A phenylalanine sits on a helix of ribosome-associated factor Y from Phyllobacteriaceae, near the edge of a β-sheet. This protein is the target, and the design is a 92-residue minibinder.

Target sequence: MSKLTIAYRNLDSSPAIEEQVAERFADLEKLGAHIESCDAVIEASDRRQVSGREFTVRLKIGVPGPDIEVERRIGRSEPAPDVNQAIREAFDVARRAILERKPR

Starting binder: ESFAERLRRRFGEAAELLRGPRALSVEAIERLIERLPEAARRAVARLFARLRRLPPATVVSVTVRIRRRTYTYTFIKDEDGNYGYALQITFN

In silico complex, binder last:
């Protein structure tokens, strides 16, 4: 049984964000690394600039041995900041970190 | 054990976001509740209404099973009366 904790800063939560995080965490669990927990923190910087906001996703993943800690910041000149991209990239980094710990 | 320490034990890394000057307004929380799954909306609304009547440094939670997941919705009122929100999902 694993537990995912999601918290937000400067960003309204939404069911779509929560479901994406939950689905990506469930995909990490399929890697067989005995994941016990994940603390996901999703932050938006500065609210004054709608097209220039940065998003940071931090993951702290409880596994046997040292925790896996990931931080991805997406601050782009894109017309629409994409928190979903920040989430995707954070979980991609976490996936690679988990796979690097597995024996071949 | 301080309120901050209790939050850290329960929420881990997320605890830092549940206290302090980053207060969610009542209106922001009401918008959040309106977007929750139907199965959770009424229970979470009652939970927040209860918290509004409770003293500072209080944590309230409600748990809802939706399909194969257990969702625990938590609101806090911190030492200064600021509101925080976190979601925990247990799989299985």

All structures and binding outcomes here come from computation, and none has been measured.

The binder's third strand pairs with the target's backbone at Ser2, Leu4 and Ile6, placing binder Phe91 against that phenylalanine, target Phe25. Each round alters the baseline, the best design so far. Replaced residues are always the binder's, and the partners they contact are the target's.

## Round 1

Q: Leu17 touches target Arg9 and Val41, Leu32 grazes Ser13, and Tyr85 contacts Tyr8 and hydrogen-bonds to Glu18. What does Leu17→Glu + Leu32→Tyr + Tyr85→Thr do?

A: The modelled interface improves greatly, and all three enter the baseline. Glu17 adds a salt bridge to Arg9, Tyr32 covers Ser13 through Pro15 and takes over the Glu18 hydrogen bond, and Thr85 bonds to Ser13. Charge pairing and broader coverage probably help, though the contributions cannot be separated.

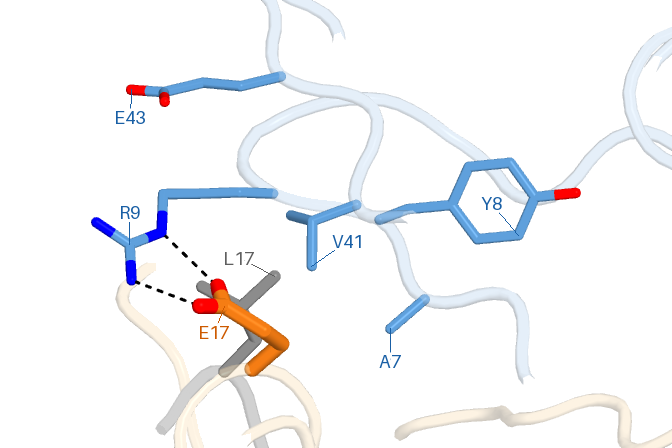
Leu17→Glu near target Arg9 and Val41, with the old side chain gray, the new orange and the target blue. In every panel, a dashed line is a polar contact in that particular model; the discussion ignores those that don't recur across predictions.

## Round 2

Q: Glu17 pairs with target Arg9, while strand residues Leu87 and Thr90 touch Glu18 and Met1, respectively. How does Glu17→Arg + Leu87→Phe + Thr90→Gln fare?

A: It is predicted to weaken binding. Arg17 pairs with Glu43 instead but approaches positive Arg58. Phe87 and Gln90 add contacts, yet binder Ile89 and Phe91 lose hydrophobic packing against target Leu4, which may be the cost.

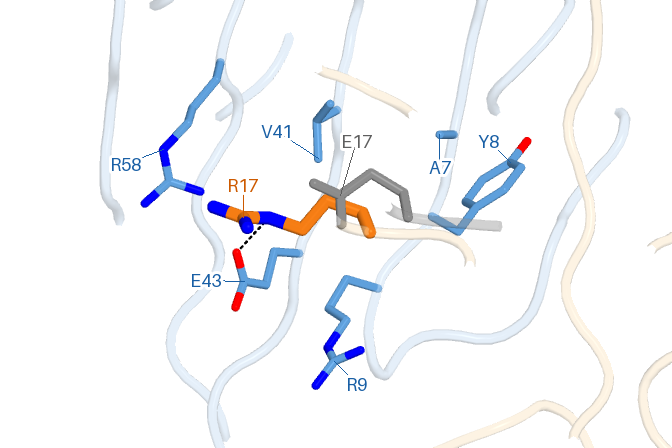
Glu17→Arg among target Arg9, Glu43 and Arg58.

## Round 3

Q: Ala28 touches target Asp12, and Phe91 nestles among Leu4, Ala22 and Phe25. What follows from Ala28→Ser + Phe91→Arg?

A: The modelled interface deteriorates. Ser28 keeps its contact. Arg91 forms a salt bridge with Glu29 but gives up the hydrophobic patch and the backbone bond to Ser2, apparently a poor exchange.

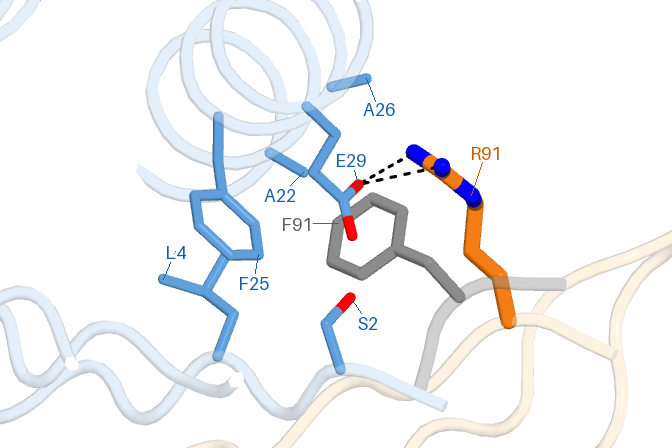
Phe91→Arg near target Phe25 and Glu29.

## Round 4

Q: Glu17 pairs with target Arg9, Arg35 rests on Pro15, and Phe91 covers the Phe25 patch. What about Glu17→Asp + Arg35→Lys + Phe91→Val?

A: This variant is predicted to bind much more weakly. Asp17 pairs with Arg9 and Arg58, and Lys35 stays on Pro15. The likelier cause is Val91, which loses the Ser2 bond and seems too short to reach the patch.

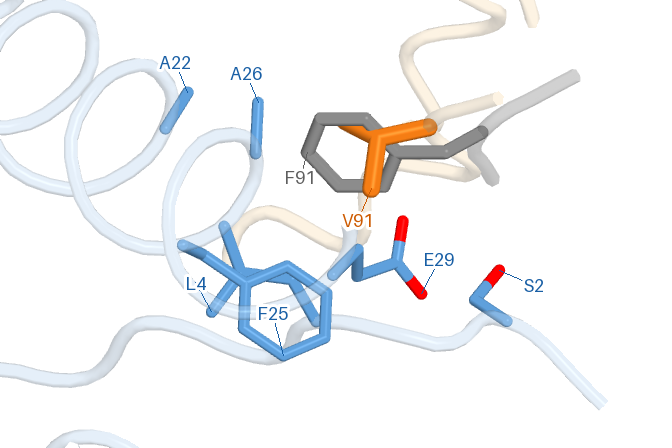
Phe91→Val near target Leu4, Ala22 and Phe25.

## Round 5

Q: In the binder's third helix, Arg31 forms a salt bridge with target Asp12 and Arg35 touches Pro15. What does Arg31→Leu + Arg35→Pro do?

A: It is predicted to weaken binding sharply, and no reliable bound arrangement emerges. Leucine cannot form the salt bridge, and proline may disrupt the helix.

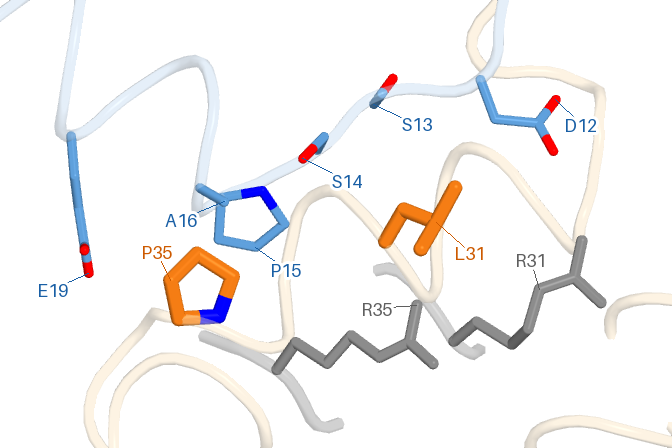
Arg31→Leu + Arg35→Pro, overlaid on the earlier pose, near target Asp12 and Pro15.

## Round 6

Q: Loop residue Leu24 touches target Asp12, Val62 in the first strand has no lasting partner, and Thr90 meets Met1. How does Leu24→Ile + Val62→Thr + Thr90→Glu fare?

A: It is predicted to bind more tightly and becomes the baseline. Ile24 only brushes Asp12 and Ser13, Thr62 still lacks a partner, and Glu90 lies against Lys3. Opposite charges there may help, but the contacts offer no clear explanation.

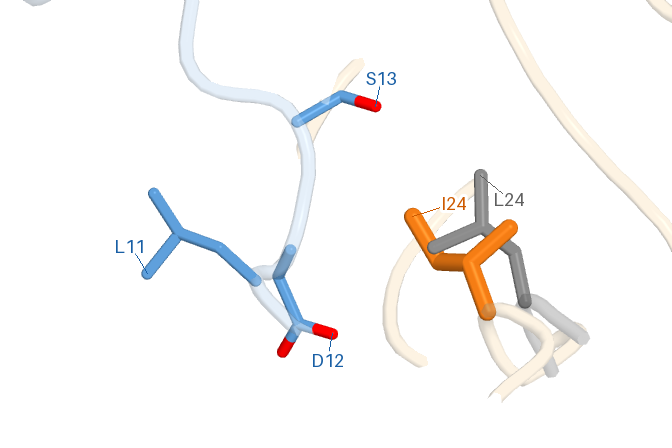
Leu24→Ile beside target Asp12 and Ser13.

## Round 7

Q: Glu13, Arg22 and Arg69 form salt bridges with target Lys60, Asp46 and Glu23, respectively. What follows from Glu13→Asp + Arg22→Met + Arg69→Phe?

A: The modelled interface deteriorates badly. Asp13 keeps its bridge but loses packing, Met22 touches Arg9 and Asn10, and Phe69 finds no stable partner. Losing both arginine bridges is a plausible cause.

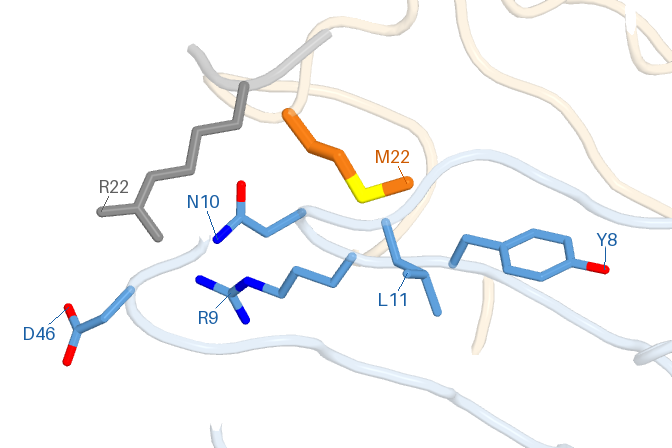
Arg22→Met near target Asn10 and Asp46.

## Round 8

Q: Ile24 brushes target Asp12 and Ser13, and Ile89 meets Leu4 through backbone and side chain. What about Ile24→Phe + Ile89→Thr?

A: Predicted binding is far weaker. Phe24 reaches Tyr8, Leu11 and Asp12, while binder Ala28 and Thr85 lose packing nearby. Thr89 retains its contacts. Bulk at the loop or polarity beside Leu4 could be responsible.

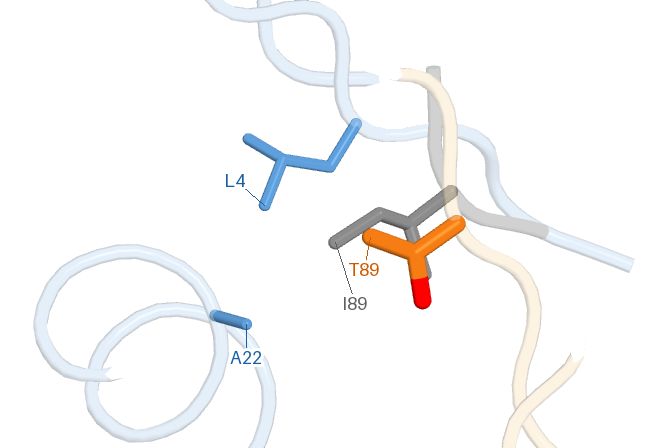
Ile89→Thr near target Leu4 and Ala22.

## Round 9

Q: Leu87 pairs with the backbone of target Ile6 and touches Glu18, while Gln88 touches Lys3 and hydrogen-bonds to Thr5. What does Leu87→His + Gln88→Tyr do?

A: It is predicted to weaken binding greatly. His87 keeps its contacts, but Tyr88 loses Thr5. Binder Thr85 and Phe91 also lose hydrogen bonds, suggesting a poorer fit along the whole strand.

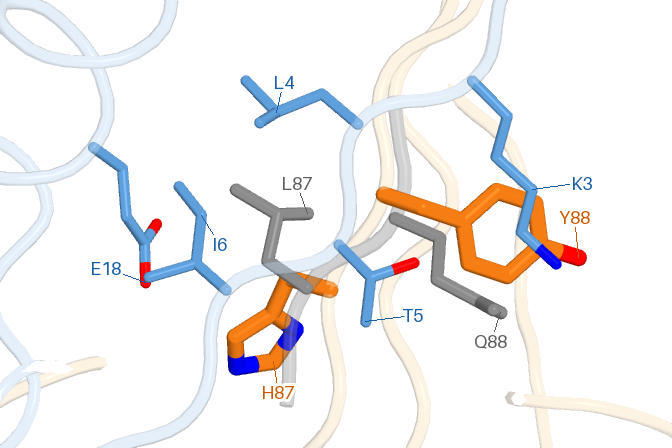
Leu87→His + Gln88→Tyr near target Lys3, Thr5 and Glu18.

## Round 10

Q: Helix residues Phe11 and Ala14 both graze target Thr5, and Ala14 also skims Ala7. How does Phe11→His + Ala14→Gly fare?

A: The variant is predicted to bind more weakly. His11 makes no lasting contact, Gly14 just reaches Asp39, and binder Gln88 loses its Thr5 bond. The effect may be indirect, since glycine tends to destabilize helices.

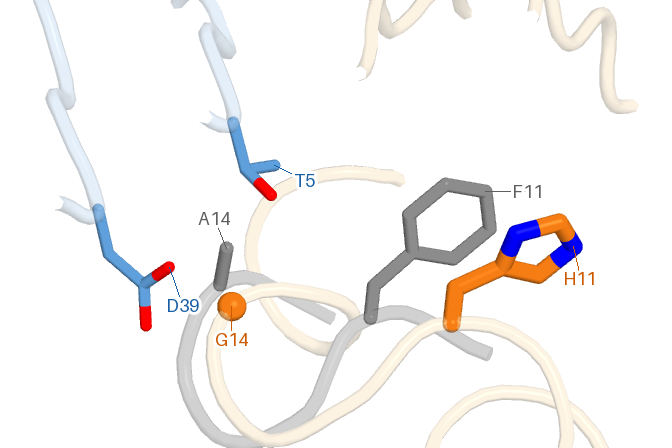
Phe11→His + Ala14→Gly near target Thr5 and Asp39.

## Round 11

Q: Loop residue Pro21 has no stable partner, and strand residue Ala86 grazes target Ile6. What follows from Pro21→Ser + Ala86→Val?

A: The pair is predicted to strengthen binding and joins the baseline. Ser21 touches Arg9 and hydrogen-bonds to the backbone and side chain of Asn10, while Val86 skims Thr5 and Ile6. Binder Glu17 and Arg19 gain backbone bonds to target Arg9. Removing the rigid proline may let this loop settle against the target.

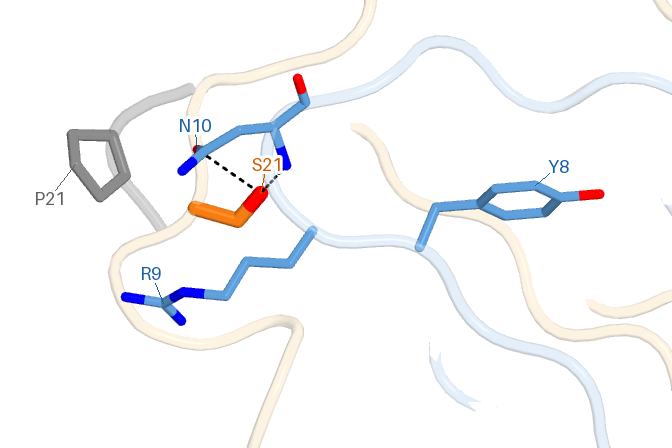
Pro21→Ser near target Arg9 and Asn10, with the old binder overlaid on the new pose.

## Round 12

Q: The backbone of Arg19 bonds to target Arg9, Ala28 touches Asp12, and Leu87 meets Ile6 and Glu18. What about Arg19→Gln + Ala28→Lys + Leu87→Gln?

A: The modelled interface deteriorates sharply. Lys28 gains a salt bridge to Asp12 and Gln87 keeps its contacts, but binder Glu17, Gln19 and Ser21 lose hydrogen bonds to target Arg9 or Asn10. Those losses, or polarity at binder position 87, may outweigh the bridge.

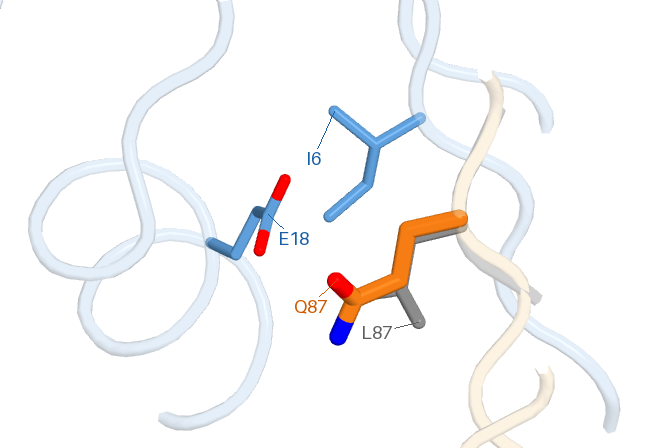
Leu87→Gln near target Ile6 and Glu18.

## Round 13

Q: Ala28 touches target Asp12, and Gln88 lies against Lys3 and Thr5. What does Ala28→Lys + Gln88→Arg do?

A: It is predicted to weaken binding. Lys28 again pairs with Asp12, but binder Ile24 loses its contacts there. Arg88 bonds to Thr5 while approaching positive Lys3. Crowding and repulsion are both plausible.

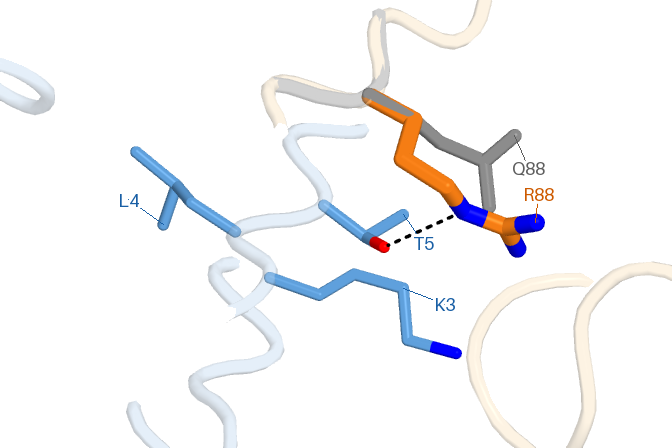
Gln88→Arg beside target Lys3 and Thr5.

## Round 14

Q: Tyr32 covers target Ser13 through Pro15 and bonds to Glu18, and Leu36 also touches Pro15. How does Tyr32→Arg + Leu36→Phe fare?

A: It is predicted to bind far more weakly, with no dependable placement on the target. Losing the tyrosine's ring and hydroxyl could explain this, as could the bulk of Phe36.

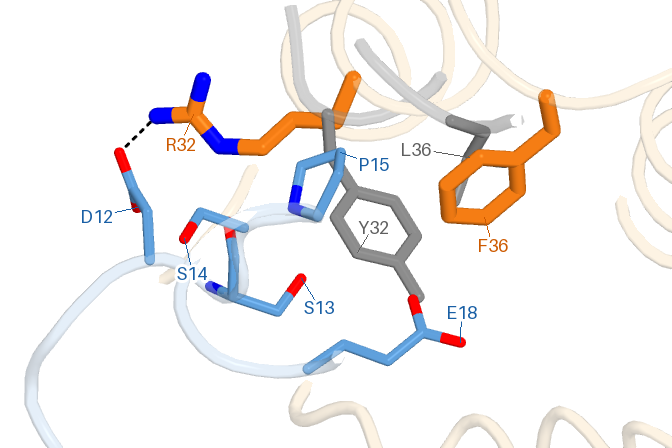
Tyr32→Arg + Leu36→Phe near target Pro15 and Glu18.

## Round 15

Q: Glu13 pairs with target Lys60, Glu17 meets Arg9 and Val41 close to negative Glu43, and Ile24 touches Asp12 and Ser13. What follows from Glu13→Phe + Glu17→Arg + Ile24→Asp?

A: Predicted binding is essentially unchanged, so the baseline stays. Phe13 trades a salt bridge for contact across Asp39, Val41, Arg58 and Lys60. Arg17 approaches positive Arg58, and Asp24 bonds to Ser13 beside negative Asp12. Gains and repulsions may cancel.

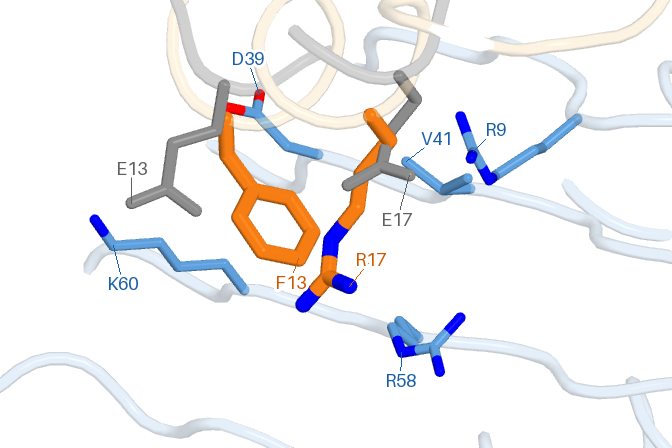
Glu13→Phe + Glu17→Arg near target Val41, Arg58 and Lys60.

## Round 16

Q: Ser21 bonds to target Asn10, Thr85 bonds to Ser13, and Phe91 covers the Phe25 patch. What about Ser21→Trp + Thr85→Tyr + Phe91→Trp?

A: The modelled interface deteriorates greatly. Trp21 loses Asn10, Tyr85 shifts its hydrogen bond to Glu18, and Trp91 keeps the patch but loses the Ser2 backbone bond. The larger rings probably disturb the close fit.

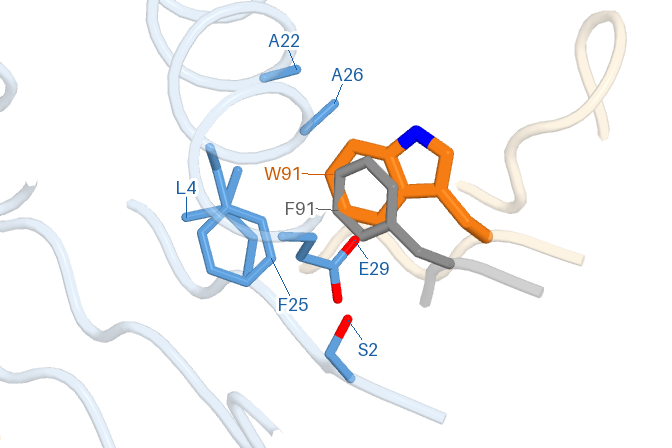
Phe91→Trp near target Ser2, Leu4 and Phe25.

## What the predictions favor

The best design comes from round 11 and is predicted to bind far more tightly than the start. It carries Leu17→Glu + Pro21→Ser + Leu24→Ile + Leu32→Tyr + Val62→Thr + Tyr85→Thr + Ala86→Val + Thr90→Glu.

Final binder: ESFAERLRRRFGEAAEELRGSRAISVEAIERYIERLPEAARRAVARLFARLRRLPPATVVSTTVRIRRRTYTYTFIKDEDGNYGTVLQIEFN

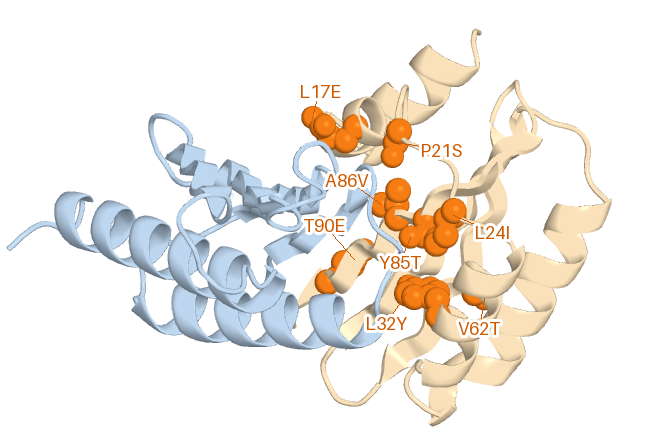
The final complex, with the target pale blue, the binder pale orange and changed side chains as orange spheres.

Replacements always come in groups here, so preferences at single positions are inferences. The predictions favor a binder strand paired with target Ser2, Leu4 and Ile6, carrying hydrophobic Leu87 and Ile89, with Phe91 on the Phe25 patch. Around target Asp12 to Glu18, they favor an intact binder helix bearing small Ala28 and aromatic, hydrogen-bonding Tyr32, with compact Thr85 nearby. They also favor small, polar Ser21 against target Asn10, and salt bridges from binder Glu13 and Arg69 to target Lys60 and Glu23, although binder positions 13 and 17 appear to tolerate other chemistry.

They disfavor proline or glycine in the contacting helices, positive charge beside target Lys3, bulky rings at binder positions 21 and 24, and new salt bridges gained at the expense of hydrophobic packing or backbone hydrogen bonds.